The target is 7,8-dihydroneopterin aldolase from a Bacteroidota bacterium.

Target sequence: MVTIELEEIEFYAHHGCFDEERTIGTRFTVSLTIKARVDRAVDSDKLQDTIDYQQIVEITASEMKRPSNLLEHVAGRIASALMNSFPAIEKIKVKVSKMNPPLCCHTNKVSVCIQQSREKP

Starting nanobody, numbered sequentially along the chain like the target: QVQLQESGGGLVQAGGSLRLSCTASGRTLSTYNVGWFRQAPGKDREFVAAISRSGGITDNAGSVKGRFTISRDNAKNTVYLQMNSLKPEDTAVYYCAATRMYGATTEEGYDYWGQGTQVTVSS

Folding the sequences together gives this model.
Amino acid sequence: MVTIELEEIEFYAHHGCFDEERTIGTRFTVSLTIKARVDRAVDSDKLQDTIDYQQIVEITASEMKRPSNLLEHVAGRIASALMNSFPAIEKIKVKVSKMNPPLCCHTNKVSVCIQQSREKP
Amino acid sequence: QVQLQESGGGLVQAGGSLRLSCTASGRTLSTYNVGWFRQAPGKDREFVAAISRSGGITDNAGSVKGRFTISRDNAKNTVYLQMNSLKPEDTAVYYCAATRMYGATTEEGYDYWGQGTQVTVSS
């Protein structure tokens, strides 16, 4: 089993409950940790034997384009979309971070991290 | 630092077509997502279209959807905006812009900007 990590993919997006968040948007990052059965690629050196990293980014970008009120919701959509698109994925961890969130305190970011595993028969 | 240059602007009659080009010097455009914006006289700069660095993701503003097509040729280090069925309200200075962020549709999401090229659509 191979672990694939895409760290801090940068997005500009409009997730949040406030009008300014939906209208102006802000910076986000998405980090993905994917455990997949693509061991054949270790030996074959063939792209079709692994998961295409560009396709992972494109699916993530599609989900980030549609605003959600909650970071948990967008993280869940990303996890589900990737699990559905790539049957070889056994487990995925999705971390969505919103930079400079509009909170009462000073903080650099708020992050939500979720995990999904494929159900065994 | 990437330096962007637009070209292909000009005067065209309503219903006509133009193709704008955005080229870069310094660094290659192939590692950047690219957007087109426009600014009509007395108005704020507005988003027109964007394309991801691979070309696999595109986005168009609603006002130009179906009429404008963004594309890129990374071998030529160029991004294109094909503008069809032009209307007088498309008259503006058109700017290309570059960012490493995905999904940016506002000017705040873009780091590098070109000088602009004038497009004038007469009735």
């Amino acid at each position: 089993m191979v672990t694939i990590e895409l760290e801090e993919i940068e997005f500009y997006a409009h997730h949040g409950c406030f009008d300014e968040e939906r209208t102006i948007g802000t910076r986000f990052t998405v980090s993905l940790t994917i455990k997949a059965r693509v061991d054949r690629a270790v030996d074959s050196d063939k792209l079709q034997d692994t998961i295409d990293y560009q396709q992972i980014v494109e699916i993530t970008a599609s989900e980030m384009k549609r605003p959600s009120n909650l970071l948990e919701h967008v993280a869940g959509r990303i996890a589900s979309a990737l699990m559905n698109s790539f049957p070889a994925i056994e487990k995925i961890k999705v971390k969505v971070s919103k930079m400079n969130p509009p909170l009462c305190c000073h903080t650099n970011k708020v992050s939500v991290c979720i995990q999904q595993s494929r159900e065994k028969p | 630092q990437v330096q962007l240059q637009e070209s292909g602007g000009g005067l065209v009659q309503a219903g006509g077509s133009l193709r704008l080009s955005c080229t870069a010097s310094g660094r290659t455009l192939s590692t950047y997502n690219v957007g087109w914006f426009r600014q009509a006289p007395g108005k704020d700069r507005e988003f027109v279209a964007a394309i991801s660095r691979s070309g696999g993701i595109t986005d168009n503003a609603g006002s130009v959807k179906g009429r404008f097509t963004i594309s890129r040729d990374n071998a030529k280090n160029t991004v294109y905006l094909q503008m069809n069925s032009l209307k007088p309200e498309d008259t503006a200075v058109y700017y290309c812009a570059a960012t490493r962020m995905y999904g940016a549709t506002t000017e705040e999401g873009y780091d590098y900007w070109g000088q602009g090229t004038q497009v004038t659509v007469s009735s």

Every structure here is a computer model of the target with its binder, so the binding outcomes are predictions rather than measurements.

## Candidate 1: position 56

We begin in the binder's CDR2 loop with p.Gly56Ser. In the starting design, our first baseline, Gly56 only grazes Glu58 on a target helix.

Predicted binding is unchanged, and we keep the glycine. The serine does form a hydrogen bond to Glu58, but that bond may be worth little more than the bonds to water it replaces.

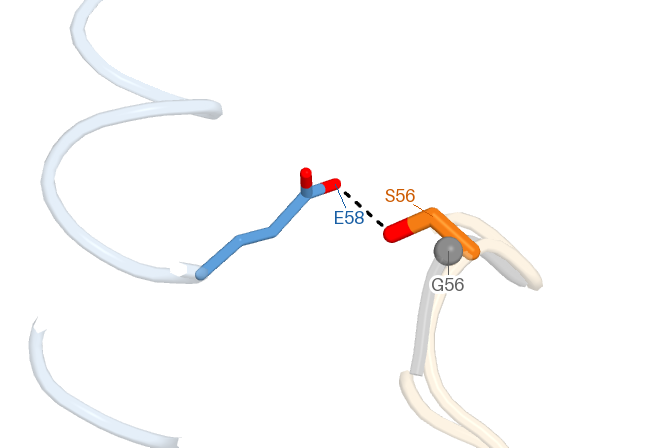
Here is p.Gly56Ser beside target Glu58, with the close-up colours of gray for the old side chain, orange for the new one and blue for the target. In every panel, a dashed line is a polar contact in that particular model; some don't hold up in repeat predictions, and the text doesn't count them.

## Candidate 2: positions 102 and 106

Now to CDR3, with p.Tyr102Leu and p.Thr106Met together. Tyr102 rests against target Ile9, Phe11 and Val57, while its backbone hydrogen-bonds to the backbone of Glu10 and Tyr12 in a target strand. Thr106 lightly brushes the target's Tyr12, Thr23 and Ile24.

The pair is predicted to improve binding and becomes the baseline. Leu102 keeps the backbone bonds and the Phe11 contact, and Met106 lies against Tyr12. A flexible, nonpolar methionine plausibly covers that ring better than threonine, but we cannot divide the credit between the changes.

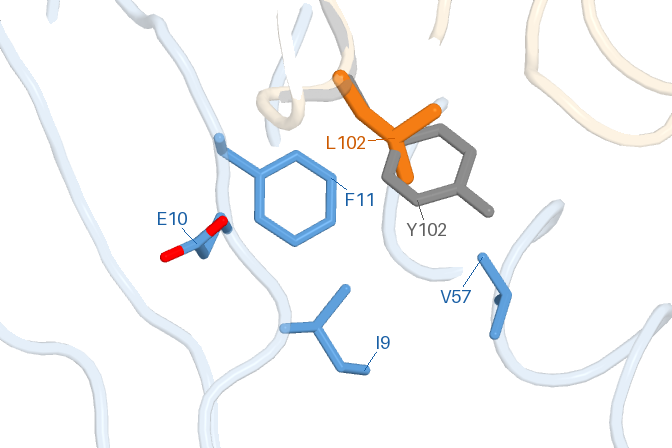
The p.Tyr102Leu change is drawn with target Ile9, Glu10, Phe11 and Val57.

## Candidate 3: position 103

Next door in CDR3 comes p.Gly103Asn. The glycine has no side chain and makes only faint contact with target Tyr12.

This candidate is a better predicted binder, so we carry Asn103 forward. It hydrogen-bonds to the backbone of Ala61 in the target helix. The likely benefit is an extra anchor for a loop that already holds the target strand.

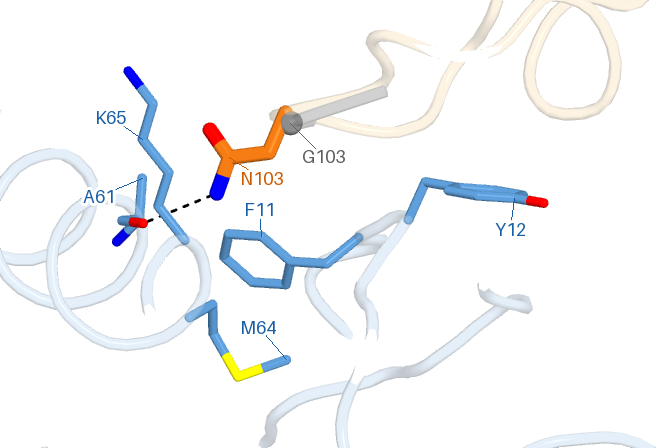
Around p.Gly103Asn we see target Phe11, Tyr12, Ala61, Met64 and Lys65.

## Candidate 4: position 100

With p.Arg100Lys, one positive CDR3 residue replaces another. Arg100 forms a salt bridge with target Glu10.

The swap is predicted to be tolerated, with no gain, and the baseline keeps arginine. Lys100 hardly reaches Glu10, which suggests that this salt bridge contributes little.

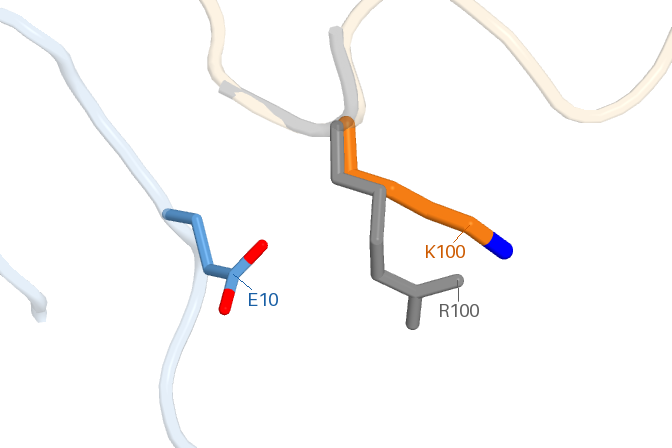
This view shows p.Arg100Lys with target Glu10.

## Candidate 5: position 105

The change p.Thr105Asp puts a negative charge into CDR3. Thr105 has no lasting contact with the target.

Predicted binding is improved, and Asp105 joins the baseline. The aspartate lies against His14 in a target loop, hydrogen-bonds to it, and makes a salt bridge with target Lys65. A carboxylate seems well matched to a site between a hydrogen-bond donor and a positive charge.

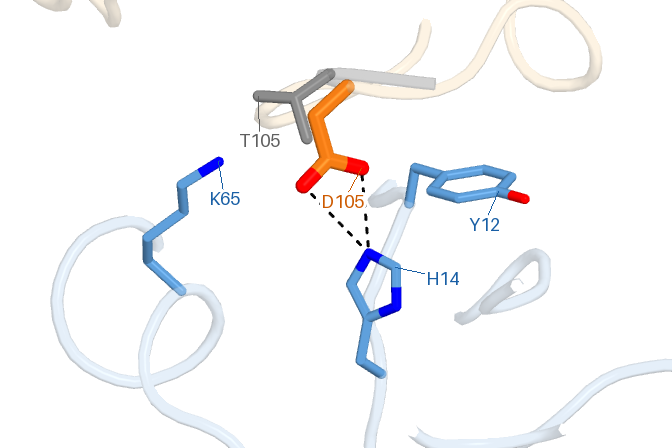
Target Tyr12, His14 and Lys65 are shown around p.Thr105Asp.

## Candidate 6: positions 103 and 105

Here we combine p.Asn103Tyr and p.Asp105Ser. In the baseline, Asn103 bonds to the backbone of target Ala61 and also leans on Lys65, while Asp105 engages His14 and Lys65.

Together they are predicted to be severely damaging, and neither is kept. The model cannot place this binder with confidence, so we have no new contacts to interpret. Extra bulk at 103, lost charge at 105, or both could be responsible.

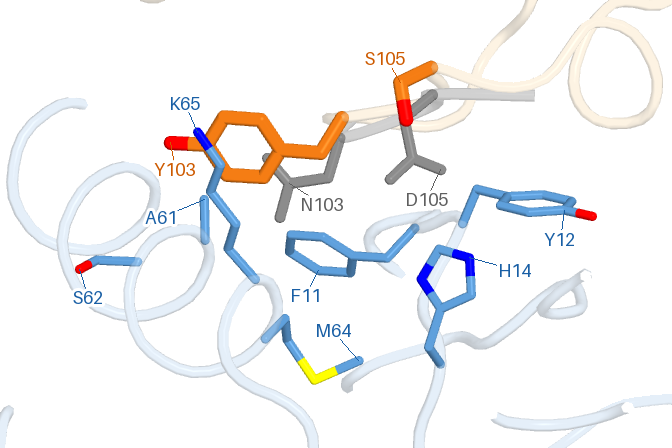
The changes p.Asn103Tyr and p.Asp105Ser appear with target residues including His14, Ala61 and Lys65.

## Candidate 7: positions 102 and 105

This candidate pairs p.Leu102Tyr with p.Asp105His. Leu102 touches target Phe11 and makes the backbone bonds to Glu10 and Tyr12. Asp105 holds target His14 and Lys65.

The result is a much poorer predicted binder, and the baseline stands. Tyr102 keeps the backbone bonds and regains Ile9 and Val57, whereas His105 loses His14 and only skims Lys65. Those losses point toward position 105, though this pair cannot establish it.

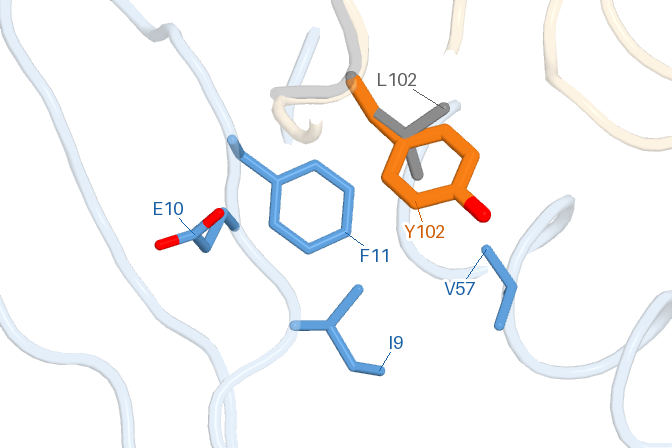
Here p.Leu102Tyr is shown with target Ile9, Glu10, Phe11 and Val57.

## Candidate 8: position 103

Take p.Asn103Phe on its own. The asparagine it replaces bonds to the backbone of target Ala61 and rests on Lys65.

Predicted binding is sharply reduced, so Asn103 stays. Phe103 lies against Ala61 and Lys65 but has no side-chain group to make the hydrogen bond. Binder Asp105 also loses its packing on His14 and its salt bridge to Lys65, and binder Ser54 loses its bond to target Gln54. The ring probably pushes the surrounding interface out of position.

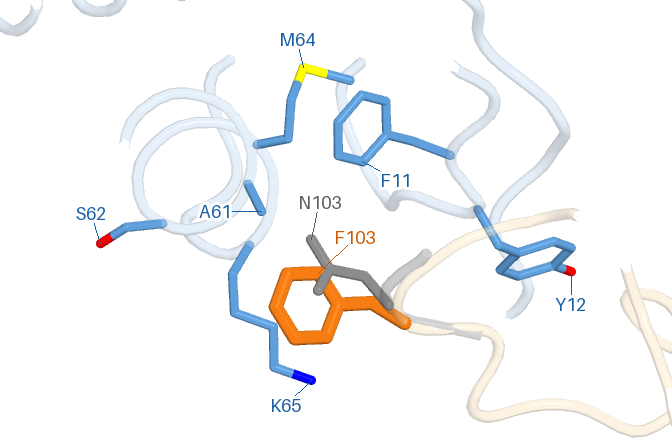
The close-up of p.Asn103Phe includes target Ala61, Ser62, Met64 and Lys65.

## Candidate 9: positions 106 and 109

Farther along CDR3 are p.Met106Phe and p.Gly109Ile. Met106 now sits against both Tyr12 and Ile24 of the target, and Gly109 makes only glancing contact with Tyr12.

These changes are predicted to impair binding greatly, and we leave them behind. Phe106 keeps methionine's partners, and Ile109 meets target Tyr12 and Arg27. However, binder Ala104 no longer packs against Tyr12, nor Asp105 against His14. Crowding around Tyr12 may displace the loop, though we cannot say which change matters more.

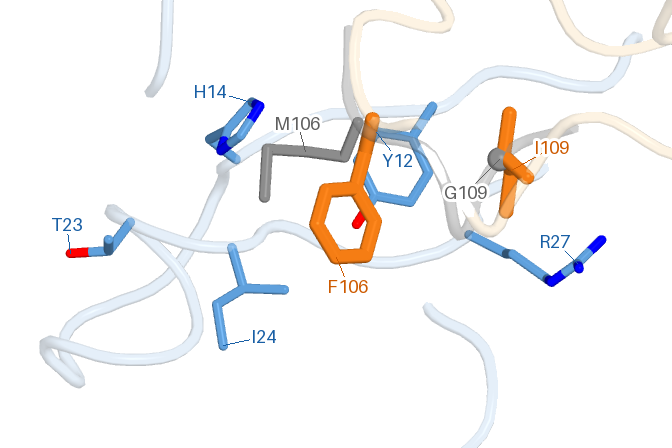
Both p.Met106Phe and p.Gly109Ile are drawn with target Tyr12, His14, Thr23, Ile24 and Arg27.

## Candidate 10: position 104

Consider p.Ala104Pro, in the middle of CDR3. The small alanine sits against target Tyr12.

Proline is predicted to be highly damaging and is not adopted. It scarcely meets Tyr12, and its neighbours Asn103 and Asp105 both lose their hold on target Lys65. Proline restricts the backbone, so it likely bends the loop away from the shape these contacts need.

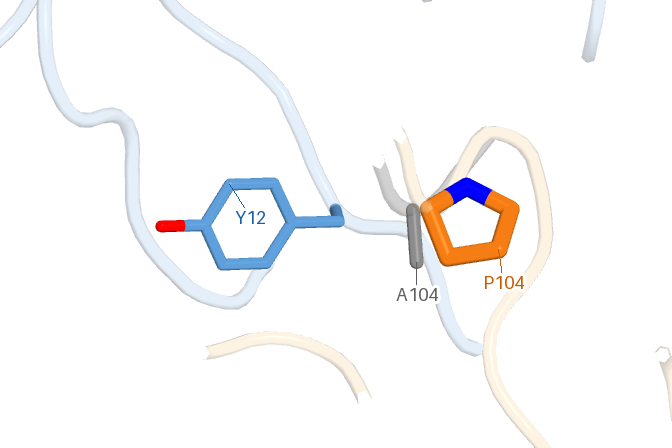
We see p.Ala104Pro next to target Tyr12.

## Candidate 11: position 103

The change p.Asn103Gly restores the starting residue. It removes the side chain that reaches target Ala61 and Lys65.

Predicted binding is reduced, and we retain asparagine. Gly103 merely brushes target Tyr12 and Lys65, and the bond to Ala61 is gone. This mirrors candidate 3 and suggests that Asn103 still contributes with Asp105 in place.

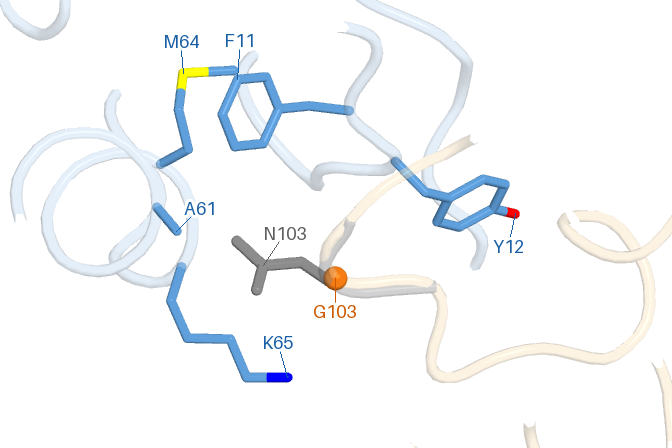
The reversal p.Asn103Gly is shown among target Phe11, Tyr12, Ala61, Met64 and Lys65.

## Candidate 12: position 54

Back in CDR2, we have p.Ser54Gly. Ser54 hydrogen-bonds to Gln54 on the target helix.

The change is predicted to be tolerated but brings no advantage, so serine remains. Gly54 makes no persistent contact, and the salt bridge from binder Asp105 to target Lys65 disappears too. The serine's bond therefore looks dispensable, and losing that salt bridge need not be costly in itself.

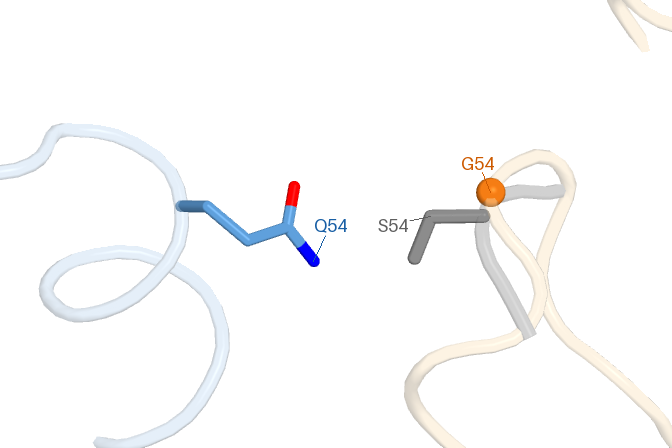
This close-up shows the binder's p.Ser54Gly and the target's Gln54.

## Candidate 13: position 59

Also in CDR2, p.Asp59Lys reverses a charge. Asp59 forms a salt bridge with target Lys65.

This is a far poorer predicted binder, and Asp59 stays. Lys59 finds no stable partner, and binder Asp105 loses its bridge to Lys65 as well. We have probably traded attraction for repulsion, which leaves open what a neutral residue would cost.

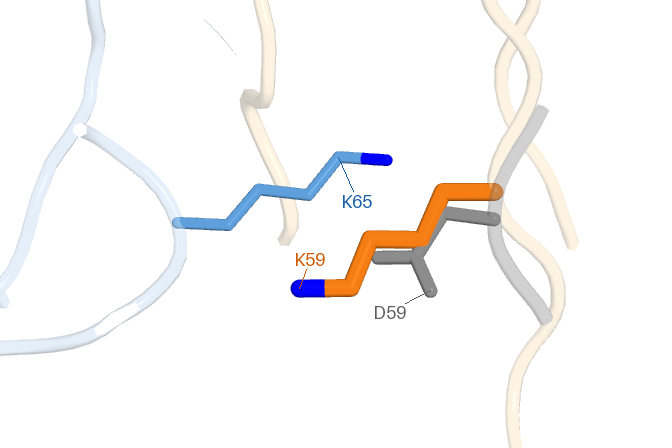
The charge reversal p.Asp59Lys is drawn with target Lys65.

## Candidate 14: position 105

With p.Asp105Val, a nonpolar side chain enters this CDR3 site. The aspartate touches and hydrogen-bonds to target His14 and pairs with Lys65.

Valine is predicted to impair binding, so the baseline holds. Val105 only grazes His14 and can form neither the hydrogen bond nor the salt bridge. It resembles the original threonine in shape, and both seem to lack the chemistry that suits this site.

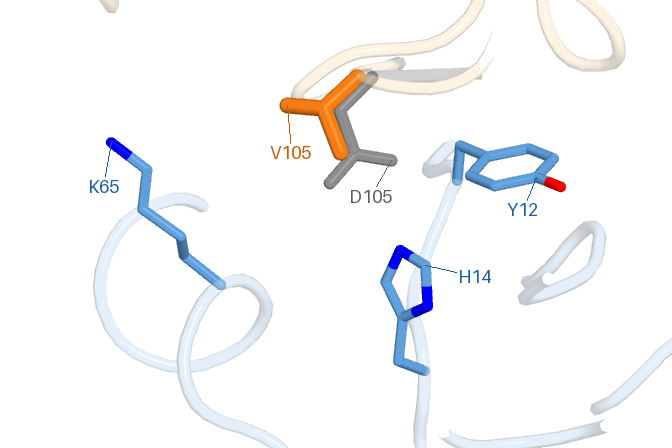
Here p.Asp105Val appears with target Tyr12, His14 and Lys65.

## Candidate 15: position 104

The change p.Ala104Val enlarges the CDR3 alanine that rests on target Tyr12.

Predicted binding is reduced, though less than with proline, and we keep alanine. Val104 still meets Tyr12, but binder Asp105 no longer lies against target His14. As with proline, a neighbour is disturbed, suggesting that alanine's compact fit helps position the loop.

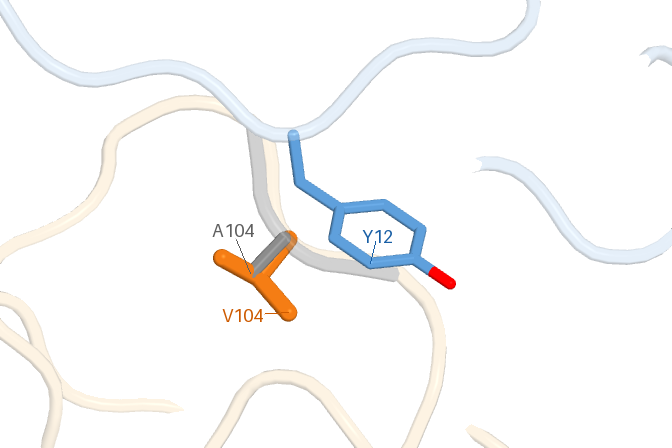
Target Tyr12 is drawn beside p.Ala104Val.

## Candidate 16: positions 102 and 104

Now p.Leu102Phe comes with p.Ala104Ile. Leu102 contacts target Phe11 and bonds to the strand's backbone, while Ala104 contacts target Tyr12.

The combination is predicted to be very damaging and is dropped. No reliable bound arrangement emerges, so contacts cannot explain the result. Isoleucine is a reasonable suspect given valine's effect at 104, but phenylalanine may contribute too.

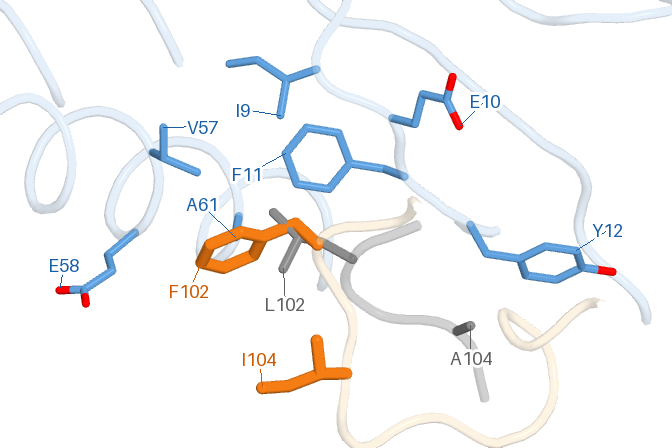
The pair p.Leu102Phe and p.Ala104Ile is shown with target residues including Ile9, Phe11, Tyr12 and Val57.

## Candidate 17: position 105

Here p.Asp105His is made alone. Again, the outgoing aspartate engages target His14 and Lys65.

Predicted binding is greatly reduced, and Asp105 is retained. His105 has no consistent target contact, and binder Met106 comes away from target Ile24. A new salt bridge between binder Asp111 and target Arg27 does not compensate. Histidine lacks the negative charge, and its bulkier ring may explain why it fares worse than valine. This change could account for candidate 7 by itself, so the effect of tyrosine at 102 remains unresolved.

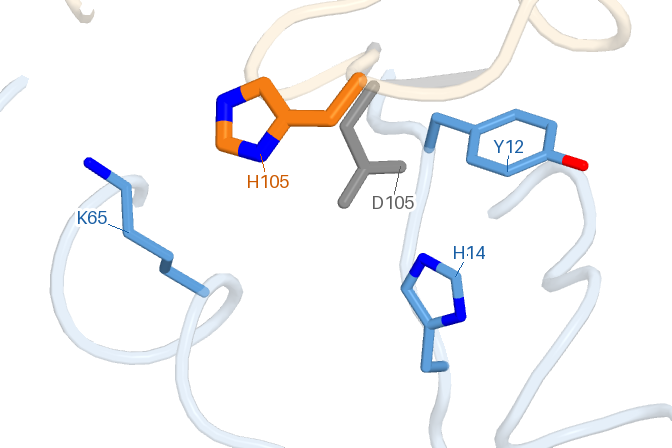
We see p.Asp105His with target Tyr12, His14 and Lys65.

## Candidate 18: positions 101 and 102

This candidate carries p.Met101Tyr and p.Leu102Asn in CDR3. Met101 lies across target Glu10, Phe11, Tyr12 and Arg27. Leu102 adds its Phe11 contact and its backbone bonds to Glu10 and Tyr12.

The pair is predicted to impair binding severely, and the baseline is kept. The model offers no trustworthy placement of the binder. A rigid ring may fit poorly at 101, and a polar amide may not suit Phe11, but neither idea is tested separately.

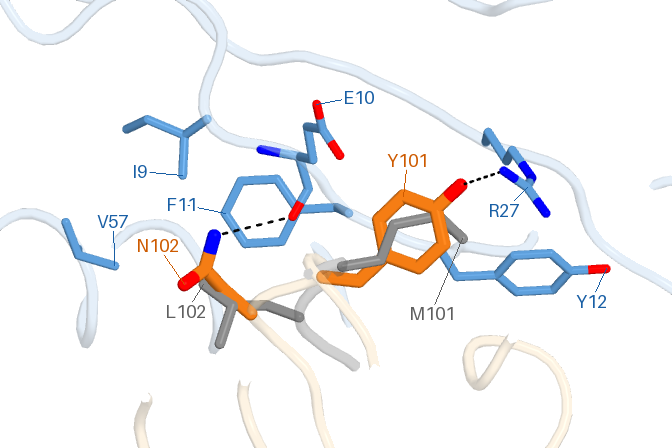
The changes p.Met101Tyr and p.Leu102Asn appear with target Ile9, Glu10, Phe11, Tyr12, Arg27 and Val57.

## What the predictions favor

The best design overall is candidate 5, which carries p.Tyr102Leu, p.Gly103Asn, p.Thr105Asp and p.Thr106Met. It is a far better predicted binder than the starting nanobody, and its interface is modelled with confidence.

Final sequence: QVQLQESGGGLVQAGGSLRLSCTASGRTLSTYNVGWFRQAPGKDREFVAAISRSGGITDNAGSVKGRFTISRDNAKNTVYLQMNSLKPEDTAVYYCAATRMLNADMEEGYDYWGQGTQVTVSS

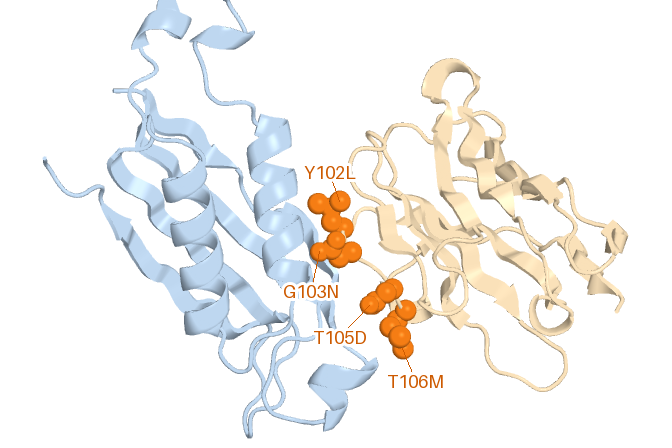
The whole final complex is shown with the target in pale blue, the binder in pale orange and the side chains that differ from the start as orange spheres.

The predictions favor a CDR3 whose backbone, at position 102, pairs with the target strand at Glu10 and Tyr12. Around that pairing they favor nonpolar side chains: Met101 across the strand, Leu102 against Phe11, a small Ala104 against Tyr12, and Met106 against Tyr12 and Ile24. The individual contributions of Met101, Leu102 and Met106 are not isolated.

Toward the target's helix and His14 loop, the preference is polar. Binder position 103 does best with a compact hydrogen-bond donor, asparagine, for the backbone of Ala61. Aspartate is favored at 105, facing His14 and Lys65, and at 59, also facing Lys65. In CDR2, Ile57 rests on target Glu58 but is untested, while hydrogen bonds from positions 54 and 56 appear optional, as does the salt bridge from CDR3 position 100.

The predictions argue against an aromatic ring at 103, proline or branched side chains at 104, valine or histidine at 105, a positive charge at 59, and enlarging 106 and 109 together. On this target, added bulk is repeatedly predicted to cost neighbouring contacts, even when the new residue itself touches the surface.